# A minibinder against a Nudix hydrolase domain-containing protein

A phenylalanine on one of the target's strands is this site's landmark. The starting minibinder surrounds it with side chains from two helices and its first strand, which also pairs backbone to backbone with the target.

Target, a Nudix hydrolase domain-containing protein: MAIGIVAAPPHGVLFVERASHLRDHPGQIGLPGGGVDPADGGDPARTALRELREEVGVAPERVTIVGRLPEVSQQVNTFDVTPFVAVIAPGPFTIDGSETAGMFTIPLEFIVSGALRRGTIEFAERLIETYLLDYEGRRVWGLTGRILRSFVEHWHDGKCDLRGAVAAALTDVRRRHA

Starting binder: QREYYISLRFSDGETFRFEMSEEDYERLAERFDEMLEENPGRYSEDELFENFMEMVMAYLDELR

The two are predicted to dock like this:
């Protein structure tokens, strides 16, 4: 999965709306990408680039990988998901209508400014922490919420230069495509 | 009389409640128990529950 920051102001992070197999339901919001495909040689970065091309029509040459975040479990397919932070050069996007119903962006500054809310889910005598991002009625939570929490934590971590690395990549990519 | 629901409570006081039948609640709980049994020790219980809740939201959309 990729946290893709579009290198055009306001520097939005790219999200996709998933198509429902049982009905056309615009409510499953996530990041581009999925689990590792054996055809990718077990390299999560190659998987992220392939998924960006397939899901939103972003050619690999438009993508600058800035870094990776810790793996997050994807229980359903028994693979761990490695989130990548990337900067995407400005340009067209083309969605695959069979699996993806739409795409949109959420401003990076909104995501990192404390908008991610902490909550508790109760089910079957269990309590678990969850995270919700609500942007203009679009709700992001679950696996994607956990990935965003990791991103925001690393963004503010004084021992991690994620913020500086993103800023440098944004400047470099925008200079090349100006 | 027992109520069956999934509850989300956020730190700002906002609460969401997803009510369902006893049959659906028990079916979802059984599916989670199956996930625990099929993957003992591979993932933490919290990781399993978070992934399960993503599946539950898709299932709840199906019921609507």
């Amino acid at each position: 999965m990729a946290i893709g920051i579009v290198a055009a102001p306001p520097h939005g992070v790219l999200f996709v709306e998933r198509a429902s197999h049982l009905r056309d339901h615009p409510g499953q919001i996530g990041l581009p990408g999925g689990g590792v495909d054996p055809a990718d040689g077990g390299d999560p970065a190659r998987t992220a680039l392939r998924e960006l091309r397939e899901e939103v029509g972003v050619a690999p040459e438009r993508v600058t990988i800035v870094g990776r975040l810790p793996e997050v479990s994807q229980q359903v397919n028994t693979f761990d998901v490695t989130p990548f932070v990337a900067v995407i050069a400005p340009g067209p996007f083309t969605i695959d209508g069979s699996e993806t119903a739409g795409m949109f962006t959420i401003p990076l500054e909104f995501i990192v400014s404390g908008a991610l809310r902490r909550g508790t889910i109760e089910f079957a005598e269990r309590l678990i922490e969850t995270y919700l991002l609500d942007y203009e009625g679009r709700r992001v939570w679950g696996l994607t919420g956990r990935i965003l929490r990791s991103f925001v934590e690393h963004w503010h971590d004084g021992k991690c230069d994620l913020r500086g690395a993103v800023a440098a990549a944004l400047t470099d990519v925008r200079r090349r495509h100006a | 009389q027992r109520e069956y629901y999934i509850s989300l409570r956020f730190s700002d006081g906002e609460t969401f409640r997803f009510e369902m039948s006893e049959e659906d609640y028990e079916r979802l709980a059984e599916r989670f128990d199956e996930m625990l049994e099929e993957n003992p020790g591979r993932y933490s219980e919290d990781e399993l529950f978070e992934n399960f809740m993503e599946m539950v939201m898709a299932y709840l959309d199906e019921l609507r």

All structures here are computed, as is every verdict on whether binding rises, falls or holds steady; nothing is measured. Each mutant is built on, and compared with, the working design, the best so far. Swaps are always in the binder, and residues numbered above 64 always belong to the target.

## The paired strand and its flanking helices

Q: How is binding affected by S to D at position 11 with A to K at position 29?

A: Positively, by prediction, and this becomes the working design. In the binder's loop, D11 keeps serine's backbone hydrogen bond to R118 and adds a salt bridge with it. On helix 1, K29 rests against F123 and A124, which alanine only grazed. Either the charge pairing or the longer reach could explain the gain.

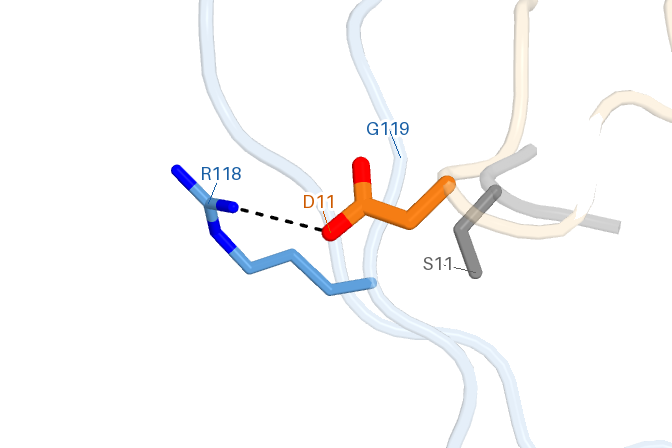
S to D at position 11 beside target R118 and G119, with the old side chain gray, the new one orange and target residues blue. Here and below, any dashes link polar atoms that lie close in one sampled model; the description keeps to bonds found in a majority of the models.

Q: What would you expect F to M at position 49 to do to binding strength, if anything?

A: Probably weaken it, so F49 stays. This helix 2 residue lies against F123, R126 and I128. Methionine keeps the last two but loses F123, and the binder shifts, suggesting that a broad ring fits here better than a flexible chain.

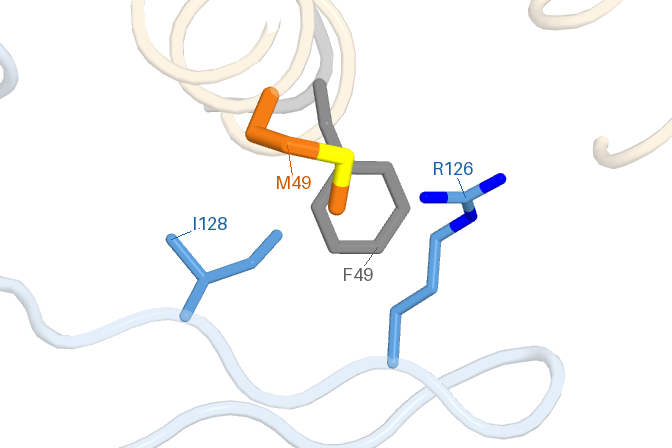
F to M at position 49 near target R126 and I128, with the old binder overlaid on the new pose.

Q: Does L to I at position 8 with E to L at position 14 weaken the interaction?

A: No, it is predicted to be essentially unaffected, and neither swap is kept. On strand 1, I8 sits more closely against I121 and W141. On strand 2, L14 still touches R117 but gives up glutamate's salt bridge. The effects may be small, or may cancel.

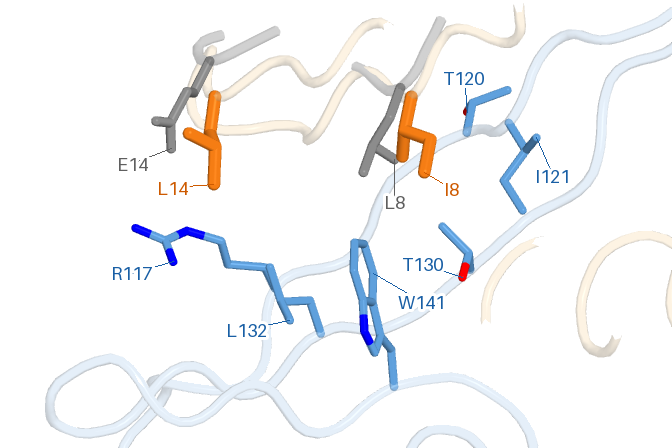
L to I at position 8 and E to L at position 14, with target R117, I121 and W141.

Q: Would a mutant with I to H at position 6 and K to V at position 29 beat the working design?

A: Probably not; it is predicted to fall far short, and is dropped. Both original residues touch F123, and the mutant yields no reliable bound structure. A polar histidine or a short, branched valine might disturb that packing, but neither can be singled out.

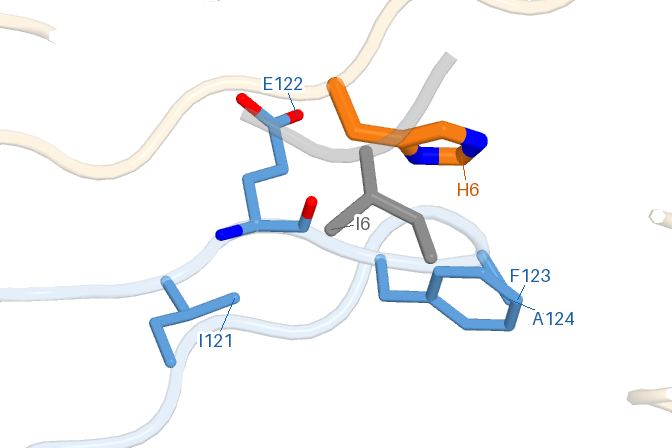
I to H at position 6, with target I121, E122, F123 and A124.

Q: How is binding affected by K to L at position 29 with M to H at position 55?

A: It isn't, really, in the model, so the working design stands. L29 keeps F123 but loses A124, hinting that lysine's charge is dispensable. On helix 2, the binder's H55 trades methionine's contact with the target's H25 for a hydrogen bond to Q75.

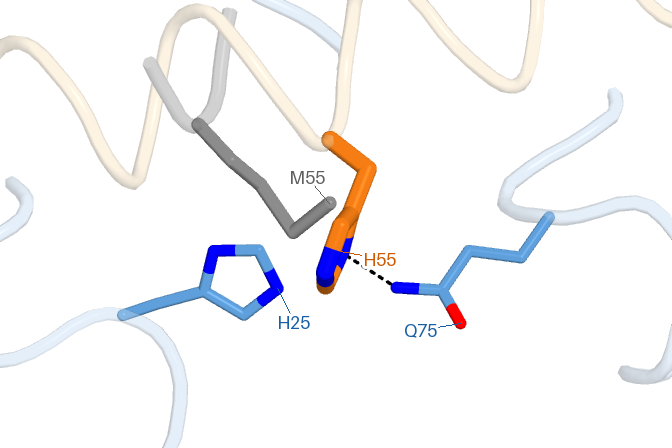
M to H at position 55, with target H25 and Q75.

## Helix 2 and the surface around target W141

Q: What would you expect from S to K at position 7, D to V at position 46 and E to L at position 54?

A: Probably no change in predicted binding, and none is kept. Position 7 pairs with E122 through its backbone, which lysine preserves. V46 gains packing on I128, while L54 gives up glutamate's hydrogen bonds to the G142 and L143 backbone and merely brushes the target's Q28.

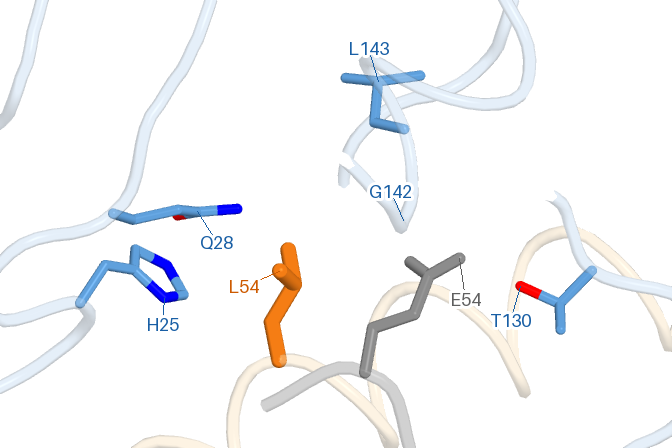
E to L at position 54, with target Q28, G142 and L143.

Q: Does L to E at position 28 with A to I at position 58 weaken the interaction?

A: No, the prediction is about level, and the working design stays. The binder's E28 still touches F123, though K29 loses that contact. On helix 2, the larger I58 reaches the target's H25, Q28 and W141, but the added contact brings the pair no net benefit.

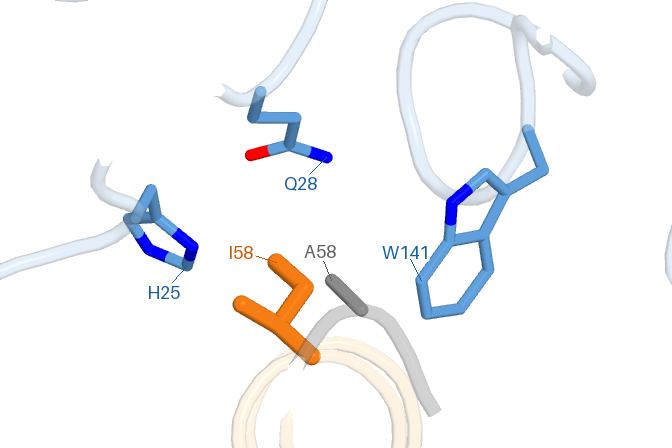
A to I at position 58, with target H25, Q28 and W141.

Q: Would a mutant with F to E at both positions 10 and 49 be expected to beat the working design?

A: Probably not; its predicted binding is far weaker, and it is discarded. The binder shifts. E10 forms salt bridges with R117 and R139, but leaves G119 and L132 and approaches the like charge of D134. E49 bonds to T130 and R146 but leaves F123 and R126. The new polar bonds apparently cannot replace the aromatic packing.

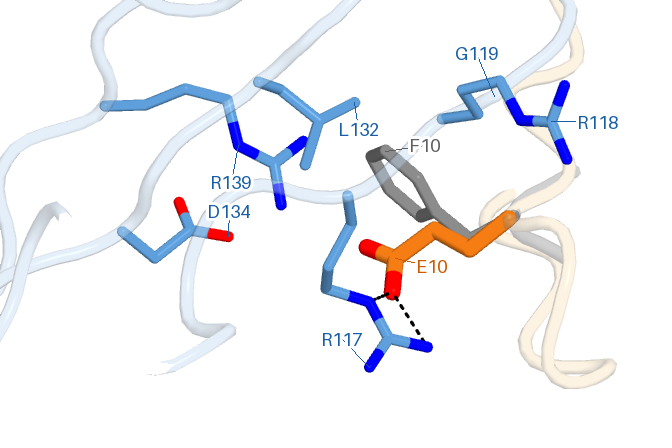
F to E at position 10, with target R117, L132, D134 and R139.

Q: How is binding affected by E to M at position 54?

A: Positively, the model says, and this is the new working design. Glutamate bonded to the G142 and L143 backbone; with the binder repositioned, methionine nestles against I121, T130, L132 and W141. Its long, unbranched chain plausibly reaches a largely nonpolar patch that leucine missed in the earlier triple mutant.

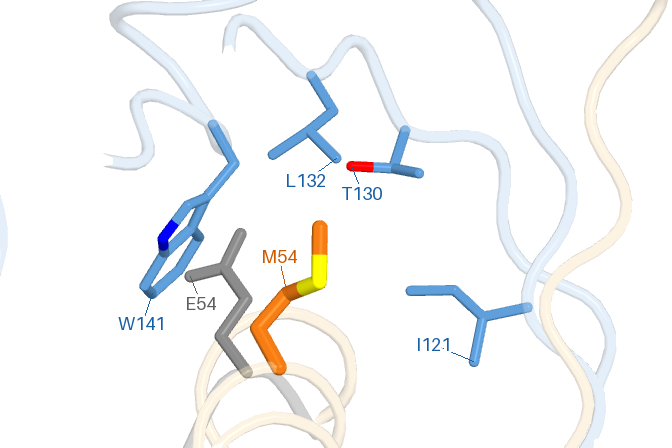
E to M at position 54 with target I121, T130, L132 and W141, the old binder overlaid on the new pose.

## The loops and rim

Q: What would you expect E to I at position 47 to do to binding strength?

A: Probably nothing, so E47 remains. On helix 2, glutamate leans on Q74, whereas isoleucine only skims L143 and R146. In this pose, neither seems to contribute much.

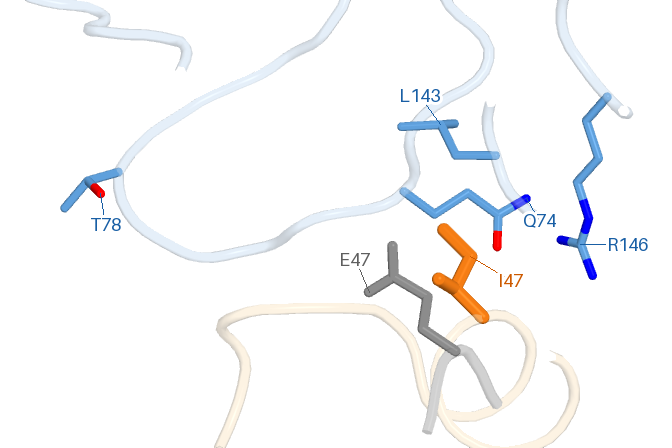
E to I at position 47, with target Q74, L143 and R146.

Q: Does D to E at position 12 weaken the interaction?

A: Yes, it is predicted to, and D12 is retained. Both acids form a salt bridge from this loop to R117, so the local contacts don't explain the drop. Elsewhere, binder L8, E50 and N51 each lose a contact, perhaps through a small rearrangement.

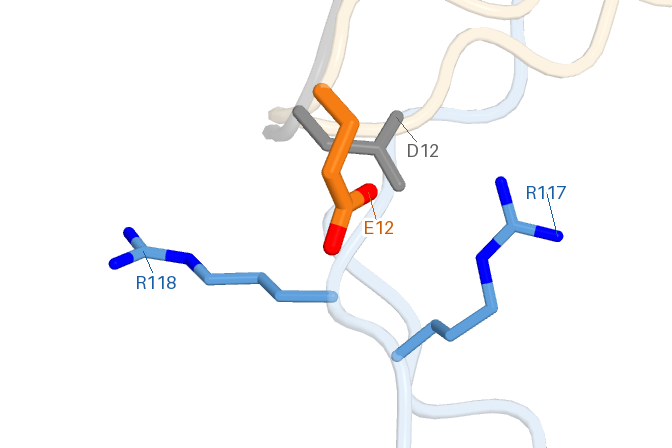
D to E at position 12, with target R117 and R118.

Q: Would a mutant with E to R at position 14, L to I at position 28 and Y to R at position 43 beat the working design?

A: Most likely, yes, by prediction, and all three are carried forward. R14 changes salt-bridge partner from R117 to D134. In the loop between the helices, tyrosine had no consistent partner, but R43 pairs with E71 and D80. Binder I28 touches F123 as leucine did. The pose moves, costing the D11–R118 and D12–R117 salt bridges. Matching the target's acids is a plausible cause of the gain, though no swap is isolated.

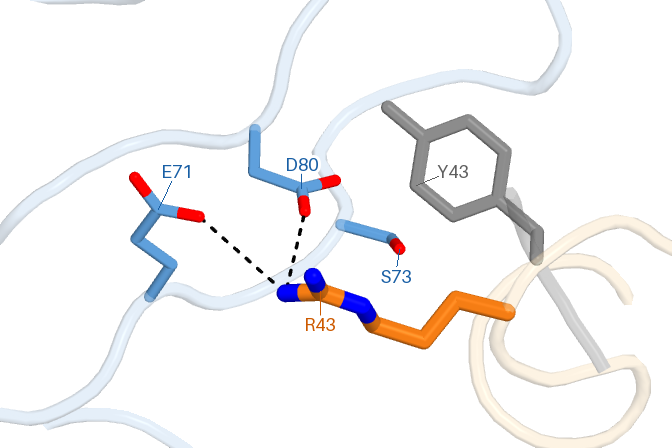
Y to R at position 43 with target E71, S73 and D80, the old binder overlaid on the new pose.

## Helix 2 between target S73 and F123

Q: How is binding affected by E to L at position 47 with N to D at position 51?

A: Very negatively, by prediction, so both are rejected. In the current pose, E47 hydrogen bonds to S73, and N51 to R146 and the S73 and Q74 backbone. The mutant shifts and loses these bonds, with L47 grazing Q75 and D51 resting on V76. Aspartate lacks asparagine's hydrogen bond donor, which may matter; isoleucine was tolerated at 47, but in an earlier pose without the S73 bonds.

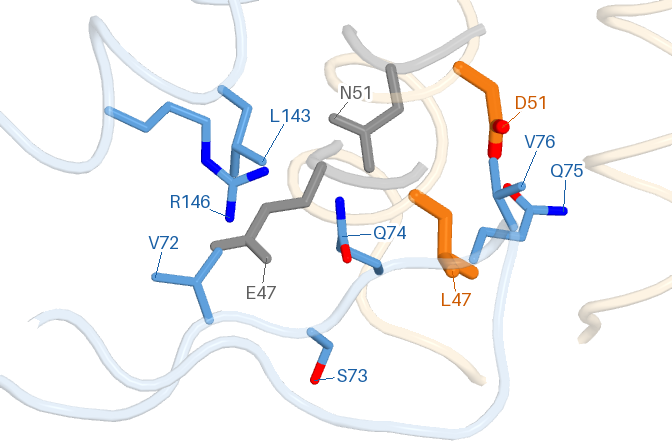
N to D at position 51 and E to L at position 47, with target S73, Q74, Q75, V76 and R146.

Q: What would you expect from E to L at position 47 and N to D at position 51, together with M to A at position 53?

A: Much weaker binding is predicted, and none is kept. The same hydrogen bonds vanish as the binder moves, and position 53 exchanges I121 and F123 for I128. The first two swaps already cause a large predicted loss, so alanine's share is unclear.

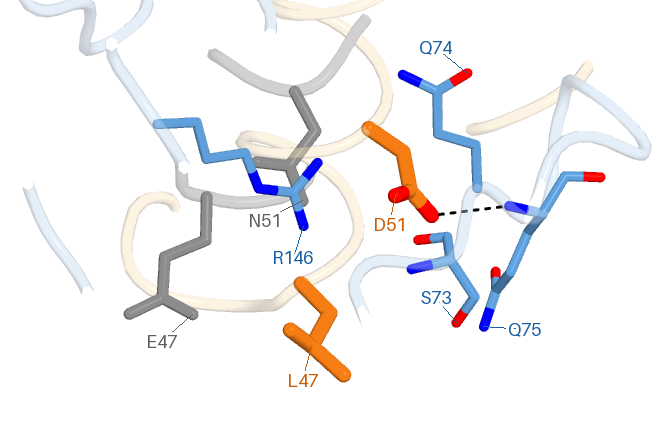
N to D at position 51 and E to L at position 47 with target S73, Q74, Q75 and R146, the old binder overlaid on the new pose.

Q: Does M to A at position 53, on its own, weaken the interaction?

A: Yes, in the model it does, so M53 stays. Methionine spans I121 and F123, while alanine reaches only I121. Binder M20 and K29 also lose F123, suggesting that the long side chain helps hold this cluster together.

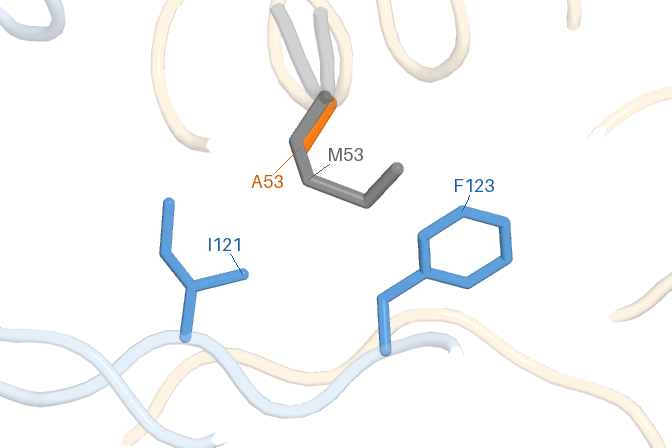
M to A at position 53, with target I121 and F123.

## The side chains of strand 1

Q: Would a mutant with F to M at position 10 and M to I at position 35 beat the working design?

A: Probably not; it is expected to fall short, and is set aside. M10 keeps R117, G119 and L132 and adds R118, but loses T130, Y131 and W141. On helix 1, I35 touches V76 as methionine did. That points to the missing ring, without proving it.

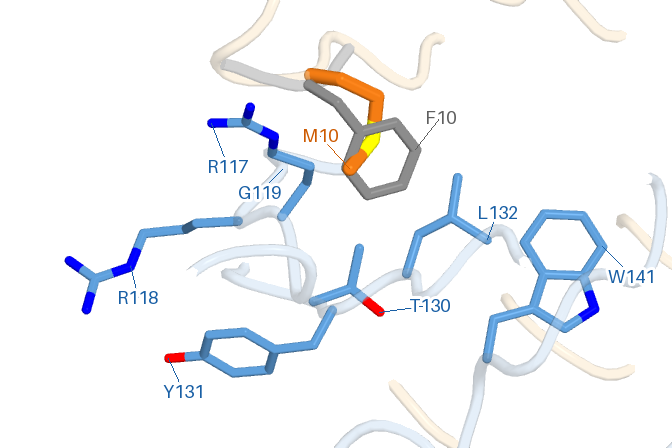
F to M at position 10, with target R117, T130, Y131, L132 and W141.

Q: How is binding affected by F to W at position 10 with I to V at position 28?

A: Very negatively, as computed, and neither is adopted. Though larger, W10 also loses T130, Y131 and W141, and binder R14 parts from D134. Binder V28 still touches F123. Tryptophan may be too bulky to sit where phenylalanine does, though valine could share the blame.

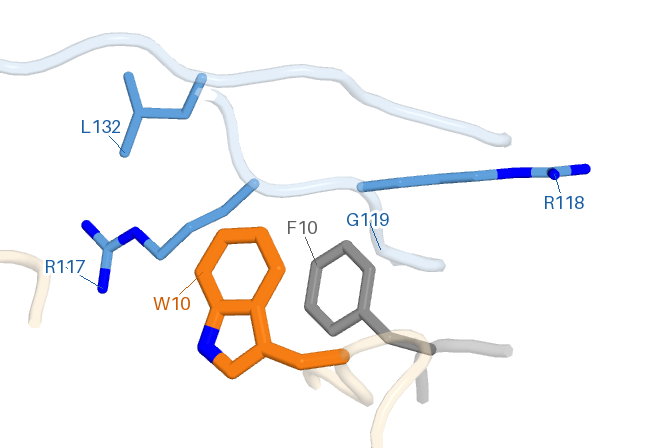
F to W at position 10 with target R117, R118, G119 and L132, the old binder overlaid on the new pose.

Q: What would you expect from I to V at position 6, L to Y at position 8 and M to L at position 20?

A: The modelled binding is weaker, so the working design stands. V6 still meets F123 and Y8 still meets I121 and W141, but L20, in a loop, nearly loses F123. Binder E47 and N51 each drop a hydrogen bond to S73. Looser packing around F123 may contribute, but the swaps cannot be separated.

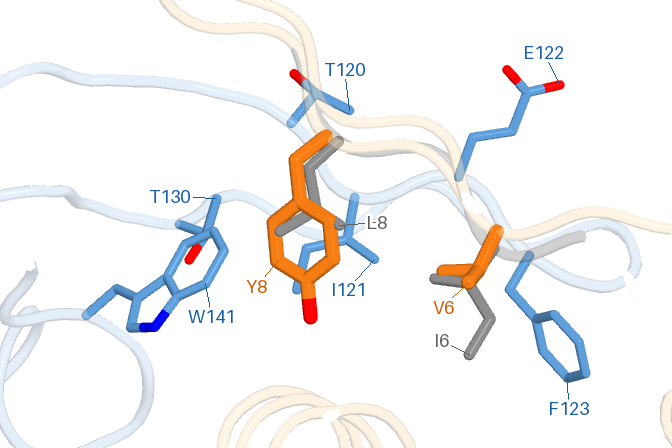
L to Y at position 8 and I to V at position 6, with target I121, F123 and W141.

## What this target wants

The best design carries D11, R14, I28, K29, R43 and M54. It is predicted to bind far better than the start, with a confidently modelled interface.

Final binder: QREYYISLRFDDGRTFRFEMSEEDYERIKERFDEMLEENPGRRSEDELFENFMMMVMAYLDELR

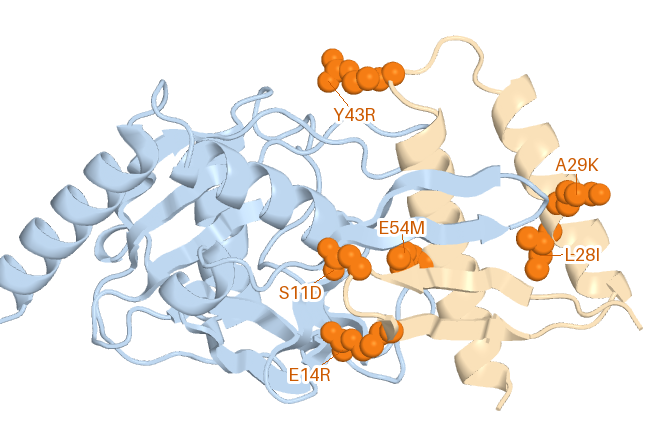
The final complex, with the target pale blue, the binder pale orange and side chains that differ from the start as orange spheres.

The predictions favor a binder strand whose positions 7, 9 and 11 pair with the target's E122, T120 and R118 backbone, backed by close nonpolar packing. Target F123 is surrounded by binder I6, M20, Y25, I28, K29, F49 and M53, with single swaps supporting phenylalanine at 49 and methionine at 53. Near target W141, they favor methionine at 54 and, on evidence from combined swaps, phenylalanine at 10.

At the rim, they favor aspartates at 11 and 12 beside the target's arginines, arginines at 14 and 43 facing its acids, and E47 and N51 hydrogen bonding around target S73, though only position 12 is supported by a single swap.

They argue against shortening M53, lengthening D12, replacing the rings at 10 and 49, and stripping the hydrogen bonds from 47 and 51 together. Extra contacts alone do not ensure stronger predicted binding.